The target is a DUF2251 domain-containing protein from the Terrabacteria group.

Target sequence: MSHQEESFVVDSLSPDGKWLCVFEDDGETGYLYFCPMDTAGEMQGIADALWIYNQISPSIFECEKVHIIWSEDSLKAILIVDGEGWGMFDLSRRRKLSAPRIDNSIVSIPLETWNDGIQPQQGEPLNFEVTNE

Starting nanobody, numbered sequentially: EVQLVESGGGLVQPGGSLRLSCAASGFTKAIYLRGWFRQAPGQEREFVALIRIFSGSPDYSDSARGRFTISRDNAKNTVYLQMNSLKPEDTGVYFCAASTTYRLRLPEDVSYWGQGTQVTVSS

Structure prediction before any mutation:
Amino acid sequence: MSHQEESFVVDSLSPDGKWLCVFEDDGETGYLYFCPMDTAGEMQGIADALWIYNQISPSIFECEKVHIIWSEDSLKAILIVDGEGWGMFDLSRRRKLSAPRIDNSIVSIPLETWNDGIQPQQGEPLNFEVTNE
Amino acid sequence: EVQLVESGGGLVQPGGSLRLSCAASGFTKAIYLRGWFRQAPGQEREFVALIRIFSGSPDYSDSARGRFTISRDNAKNTVYLQMNSLKPEDTGVYFCAASTTYRLRLPEDVSYWGQGTQVTVSS
């Protein structure tokens, strides 16, 4: 009896230790999750989720490199799939952004968006409050 | 220190129902999968059900599918197993389990075990 992968998961802790960003493909849908961490390093639930895709072909397991990058100030995180930005959280702008679709293909979030932040007309508001503490 | 504490086991007649709970504390790493295994006398621990903590998507063993439902309450850091239409062959010690990896189908995939709760289905 063969055992199949239950899900594809990668994560990354913010440099300041306050946030964990998690990407999961559960076999149907890819989501990027944003999770607060307490001072003891325990995850305190899921503050927000960002839809990335319903299905992709070829499968996420066939991608060569999937990882999450944080800005040094812990205020931005982006999911990188084979060099392309597929989803981004921006705490300073209080927005989140999934990569757009053109002809059913995911189109990378541009480097300018990473560098400059998500503009007010792009993406969606965060579902949680960002505190200055 | 990680602790997994099961409750809700007991004695039930065939066709009955039980709801198991597994409260957890002390995780210092992300836990991707939580689930249940069971062990009948003289047998090895076998997979029953898992739940993906982030999406909430479940998977079941063939014997559990259609009769058992796994769910979670992330606010209480608790996982539940609702067991309906219980049969004598469901008798055993039920262990909650957690994994810091992508797998929770074999005992060797388990990162943390609970102490177990007895379920007895007797005609």

Nothing here is measured: all structures and effects on binding are computed predictions.

## Design 1

Q: Does p.Ser55Phe make the binder hold the target more tightly or more loosely than the starting baseline?

A: Far more loosely, by prediction. Ser55 in the binder's CDR2 hydrogen-bonds to target Glu24 and rests against Asp26. The variant has no reliable pose, plausibly because phenylalanine lacks the hydroxyl and crowds an acidic site. Ser55 stays.

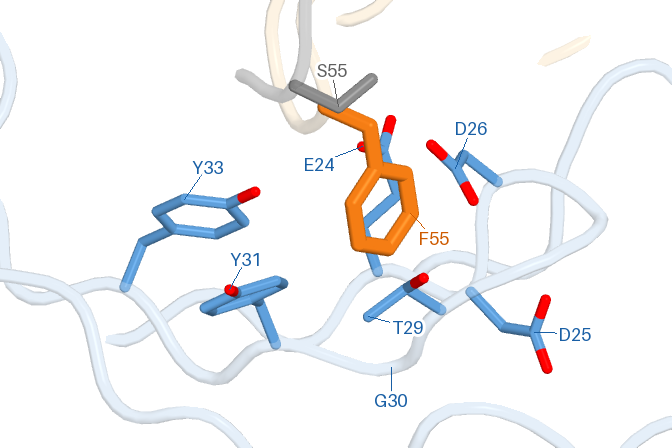
p.Ser55Phe overlaid on the baseline pose, with the old side chain gray, the new one orange, and target residues, including Glu24 and Asp26, blue. These views use one predicted model apiece and draw its polar contacts as dashes; only those that persist from model to model count as bonds in the text.

## Design 2

Q: Any binding penalty from p.Phe54Val?

A: Yes, a large predicted penalty. Binder Phe54 in CDR2 nestles among target Val22, Tyr33, Cys35, Met43 and Ile46. Valine is also hydrophobic but probably too short to cover this patch, and the variant cannot be placed with confidence. The baseline stands.

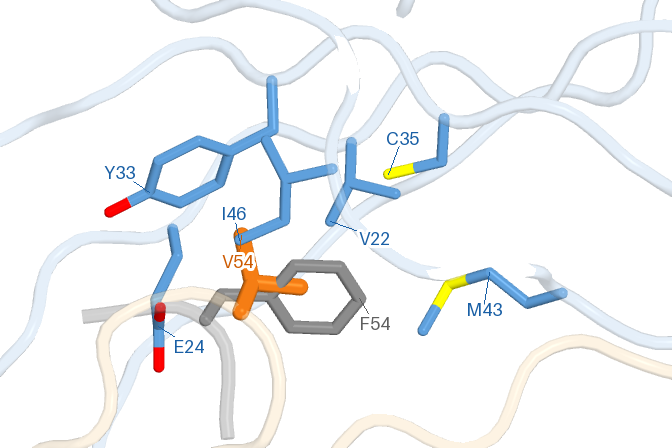
p.Phe54Val beside target Val22, Tyr33, Cys35, Met43 and Ile46.

## Design 3

Q: Is p.Phe54Tyr + p.Leu104Ile a help, a hindrance, or neither?

A: A predicted hindrance. No dependable pose emerges. Tyrosine may push a hydroxyl into the target's hydrophobic patch, whereas binder Leu104 in CDR3 only grazes target Glu6. Position 54 is thus the likelier cause, though the pairing leaves that unproven. Neither replacement is kept.

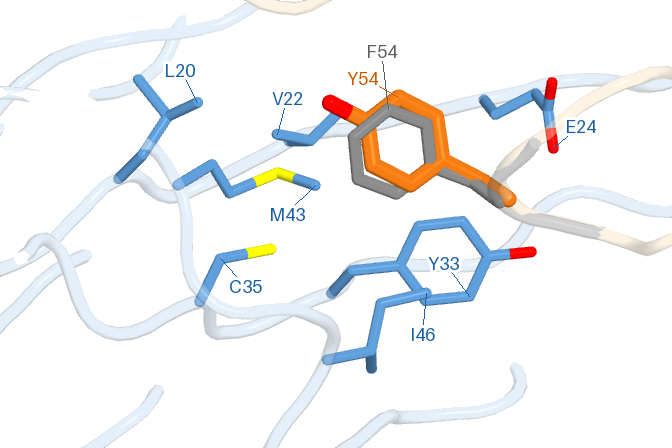
p.Phe54Tyr beside target Leu20, Val22, Tyr33, Cys35, Met43 and Ile46.

## Design 4

Q: Does p.Tyr102Gly + p.Arg103His tighten or loosen binding?

A: It tightens predicted binding. In CDR3, Tyr102 only brushes target Glu6, Ser7 and Val9, while Gly102 forms a backbone-to-backbone hydrogen bond with Ser7. Glycine's flexibility may let the loop approach.

Binder His103 gives up arginine's salt bridge to target Glu5, but stays against Glu6 and hydrogen-bonds to it. Binder Arg52 also gains a hydrogen bond to target Ser7. This comparison credits neither replacement alone, and both enter the baseline.

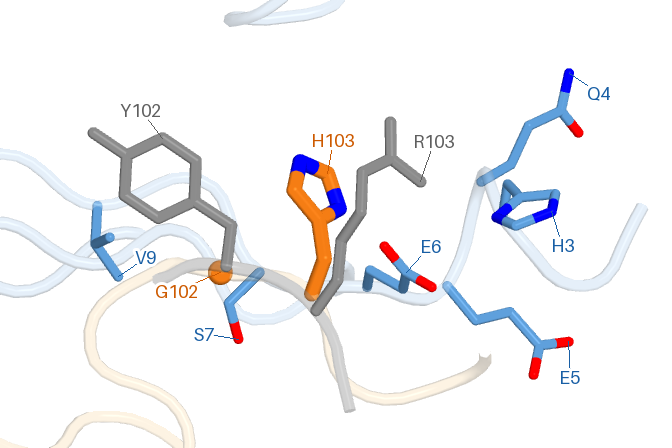
p.Tyr102Gly + p.Arg103His beside target Glu5, Glu6, Ser7 and Val9.

## Design 5

Q: Any binding penalty from p.Ser57Arg?

A: None; it is a predicted bonus. In the baseline, CDR2's Ser57 hardly reaches target Asp26. Arginine hydrogen-bonds to that residue's backbone and lies against target Glu28, forming a salt bridge. Its length and positive charge appear to suit this acidic loop. Arg57 is carried forward.

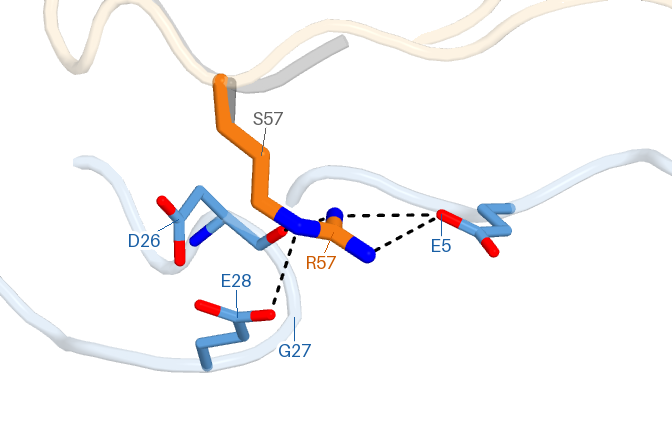
p.Ser57Arg beside target Asp26, Gly27 and Glu28.

## Design 6

Q: What is the verdict on p.Arg52Tyr + p.Ser55Ile: help, hindrance, or neither?

A: A large hindrance, as modelled. In the baseline's CDR2, Arg52 hydrogen-bonds to target Ser7 and leans on Glu24 and Asp26, which both hydrogen-bond with binder Ser55. The variant has no convincing pose. Removing a positive charge and a small polar side chain beside these acids could explain that, but their shares are unknown. Both replacements are dropped.

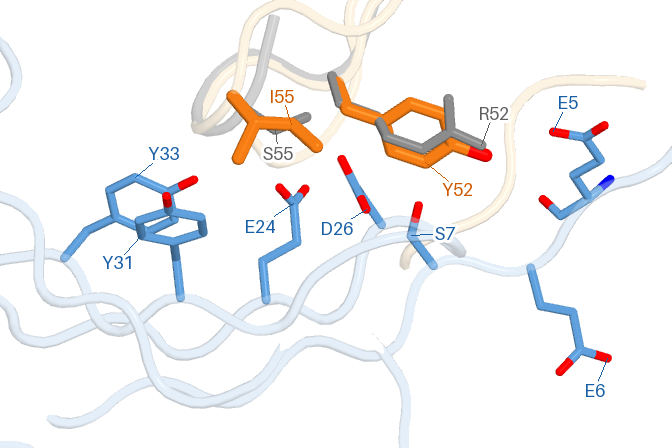
p.Arg52Tyr + p.Ser55Ile overlaid on the baseline pose, near target Ser7, Glu24 and Asp26.

## Design 7

Q: Does the p.His103Arg variant bind more tightly or more loosely than the baseline?

A: More tightly, the model predicts. Binder His103 now simply rests against target Glu6. Arginine, more reliably charged than histidine, keeps that contact and adds a salt bridge, and it joins the baseline. Since this restores the starting residue, Gly102 probably accounts for the gain in design 4.

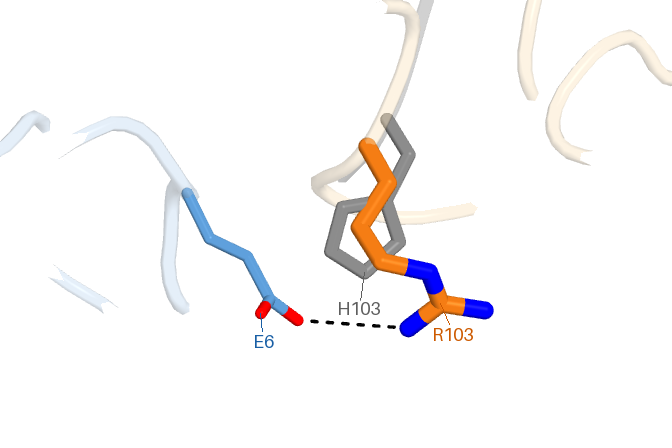
p.His103Arg beside target Glu6.

## Design 8

Q: Is there a binding penalty from p.Phe54Thr + p.Arg57Pro?

A: Yes, a heavy computed penalty. No trustworthy pose results. Threonine is probably too small and polar for the patch under binder Phe54. Proline cannot reproduce Arg57's salt bridge to target Glu28 and may distort CDR2. Either could be responsible, and the baseline is unchanged.

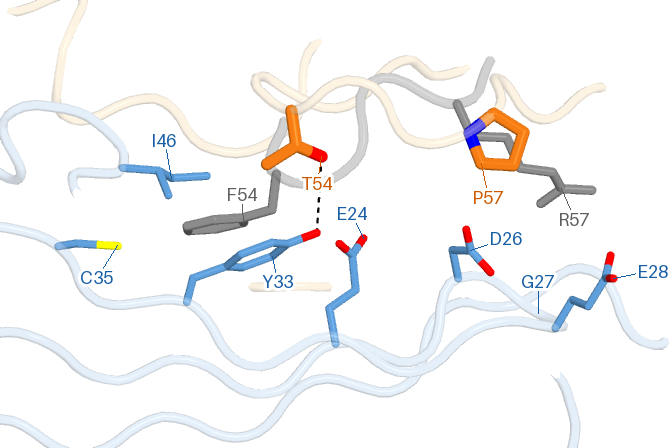
p.Phe54Thr + p.Arg57Pro beside target Asp26, Glu28, Tyr33, Cys35 and Ile46.

## Design 9

Q: Does p.Phe27Trp + p.Arg52Lys help, hinder, or do neither?

A: It hinders predicted binding. In CDR1, Phe27 skims target Gly41 and Glu42, while tryptophan settles against Met43. Binder Lys52 keeps arginine's contacts with target Asp26 but loses the hydrogen bond to Ser7, and binder Arg57 gains a salt bridge to Asp26. The lost bond may matter, but these mixed changes do not clearly explain the result. Neither replacement is kept.

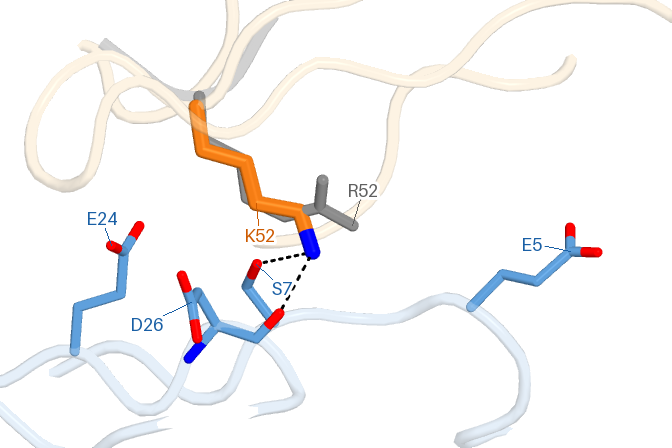
p.Arg52Lys beside target Glu5, Ser7, Glu24 and Asp26.

## Design 10

Q: Is binding tighter or looser with p.Lys29Arg + p.Ala30Val?

A: Tighter, by prediction. In CDR1, Ala30 scarcely meets target Asp11 and Leu20, whereas the larger valine sits against both. Binder position 29 makes no lasting contact either way. Improved packing by valine is the likelier explanation, although it is not tested alone. Both replacements enter the baseline.

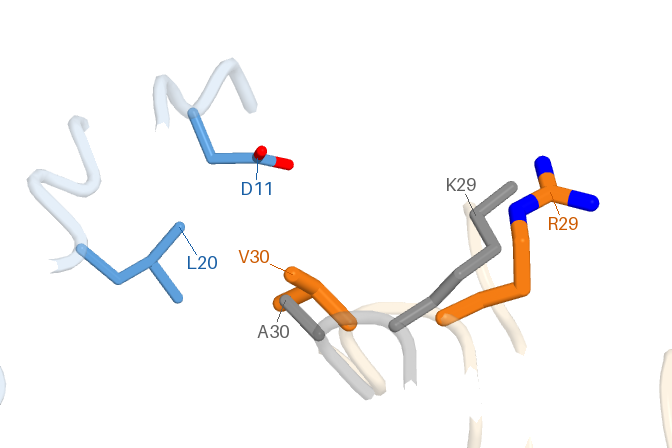
p.Lys29Arg + p.Ala30Val with target Asp11 and Leu20.

## Design 11

Q: Any binding penalty from p.Glu108Asp?

A: None is predicted, and no bonus either. This CDR3 position has no persistent contact with the target before or after, and its charge is preserved. The baseline keeps Glu108.

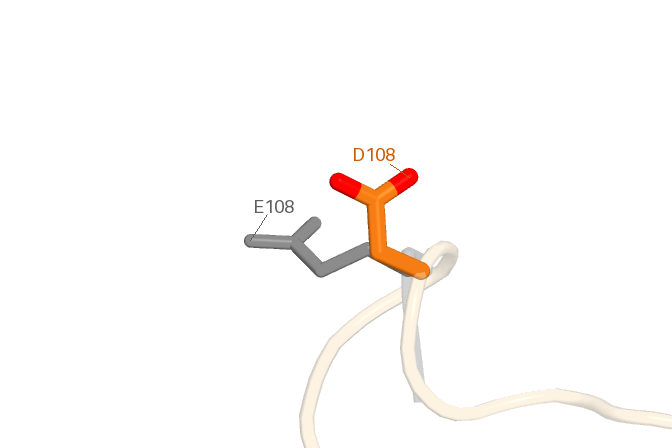
p.Glu108Asp, with no target residue near enough to draw.

## Design 12

Q: Is p.Arg57Tyr a help, a hindrance, or neither?

A: A hindrance, as computed. Binder Arg57 now forms salt bridges with target Asp26 and Glu28 and hydrogen-bonds to the Asp26 backbone. Tyrosine only grazes Asp26, suggesting that bulk cannot substitute for positive charge here. Arg57 stays.

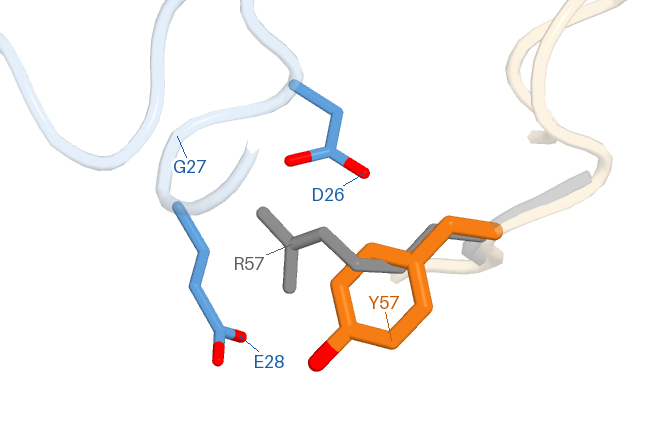
p.Arg57Tyr beside target Asp26, Gly27 and Glu28.

## Design 13

Q: Does the p.Tyr32Lys + p.Arg57Glu variant bind more tightly or more loosely?

A: Far more loosely, in the prediction. Tyr32 in CDR1 lies against target Val9 and Val22 and hydrogen-bonds to Asp11. Lysine likely covers those valines poorly, while binder Glu57 would face the like charges of target Asp26 and Glu28. The variant cannot be reliably positioned, and the two effects cannot be separated. The baseline stands.

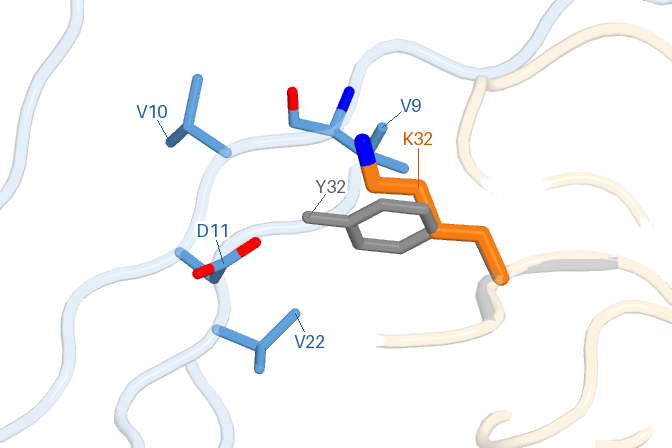
p.Tyr32Lys overlaid on the baseline pose, near target Val9, Asp11 and Val22.

## Design 14

Q: Does p.Arg29Ser carry a binding penalty?

A: No predicted penalty, and no bonus. Neither side chain steadily engages the target, which supports Val30 as the source of the gain in design 10. The baseline keeps Arg29.

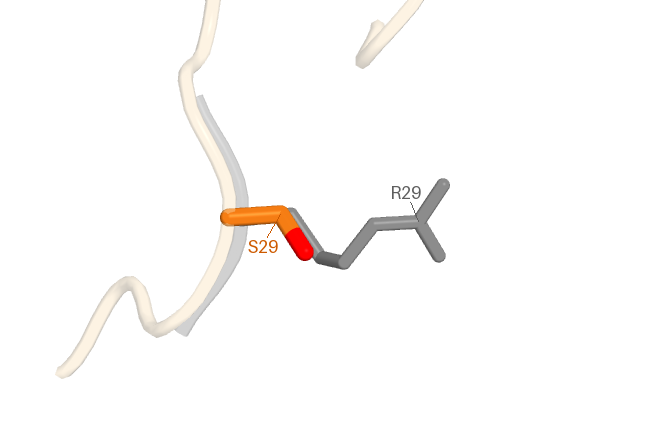
p.Arg29Ser, with no target residue near enough to draw.

## Design 15

Q: What is the verdict on p.Asp59Lys: help, hindrance, or neither?

A: Neither, really, as modelled. Asp59 in CDR2 sits near the like charge of target Glu5, while lysine lies against Glu6 and forms a salt bridge. Binder Leu33 and Leu50 also come to rest on Glu6, and binder Gly26 gains a backbone hydrogen bond to target Glu42. However, binder Arg103 loses its packing and salt bridge with Glu6, so the changes may cancel. Asp59 stays.

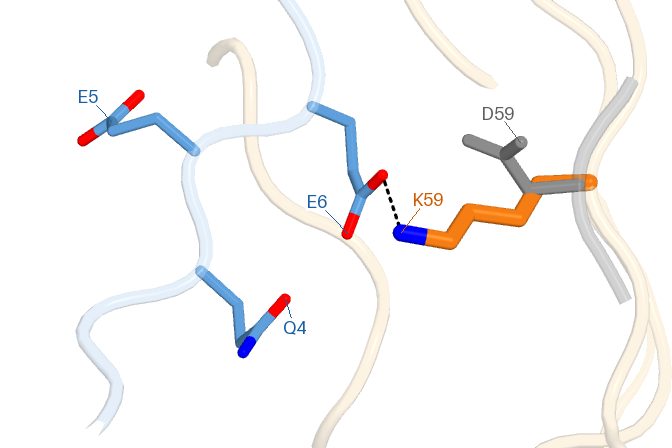
p.Asp59Lys beside target Gln4, Glu5 and Glu6.

## What the predictions favor

Design 10 is the best overall. It carries p.Lys29Arg + p.Ala30Val + p.Ser57Arg + p.Tyr102Gly and is predicted to bind far better than the start.

Its sequence: EVQLVESGGGLVQPGGSLRLSCAASGFTRVIYLRGWFRQAPGQEREFVALIRIFSGRPDYSDSARGRFTISRDNAKNTVYLQMNSLKPEDTGVYFCAASTTGRLRLPEDVSYWGQGTQVTVSS

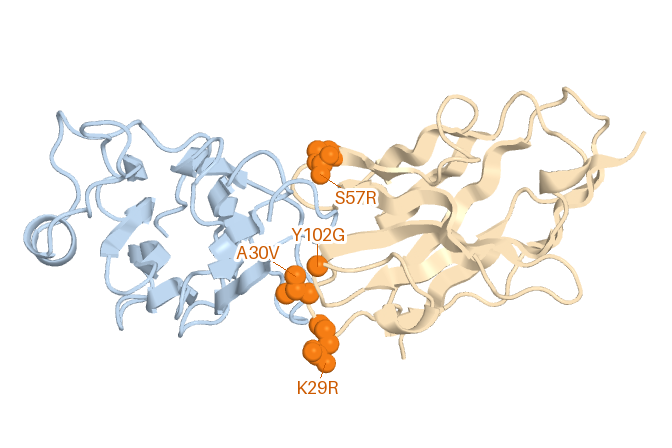
The final complex, with the target pale blue, the binder pale orange, and side chains that differ from the start as orange spheres.

The predictions favor a binder that covers the target's hydrophobic patch and meets the surrounding acids with hydrogen bonds and positive charge. In CDR2, that means a nonpolar aromatic ring at 54, a small hydroxyl side chain at 55, and arginines at 52 and 57. In CDR1, Tyr32 combines packing with a hydrogen bond, and compact, hydrophobic Val30 appears to add packing. In CDR3, Gly102 bonds through its backbone to target Ser7, while Arg103 and Arg105 pair with target Glu6 and Glu5, respectively.

The predictions disfavor bulky hydrophobic residues at binder position 55, smaller residues at 54 (and probably polar ones), and loss of the positive charge at 57. They show little to gain from changing side chains that miss the target, or from adding a salt bridge that displaces an existing one.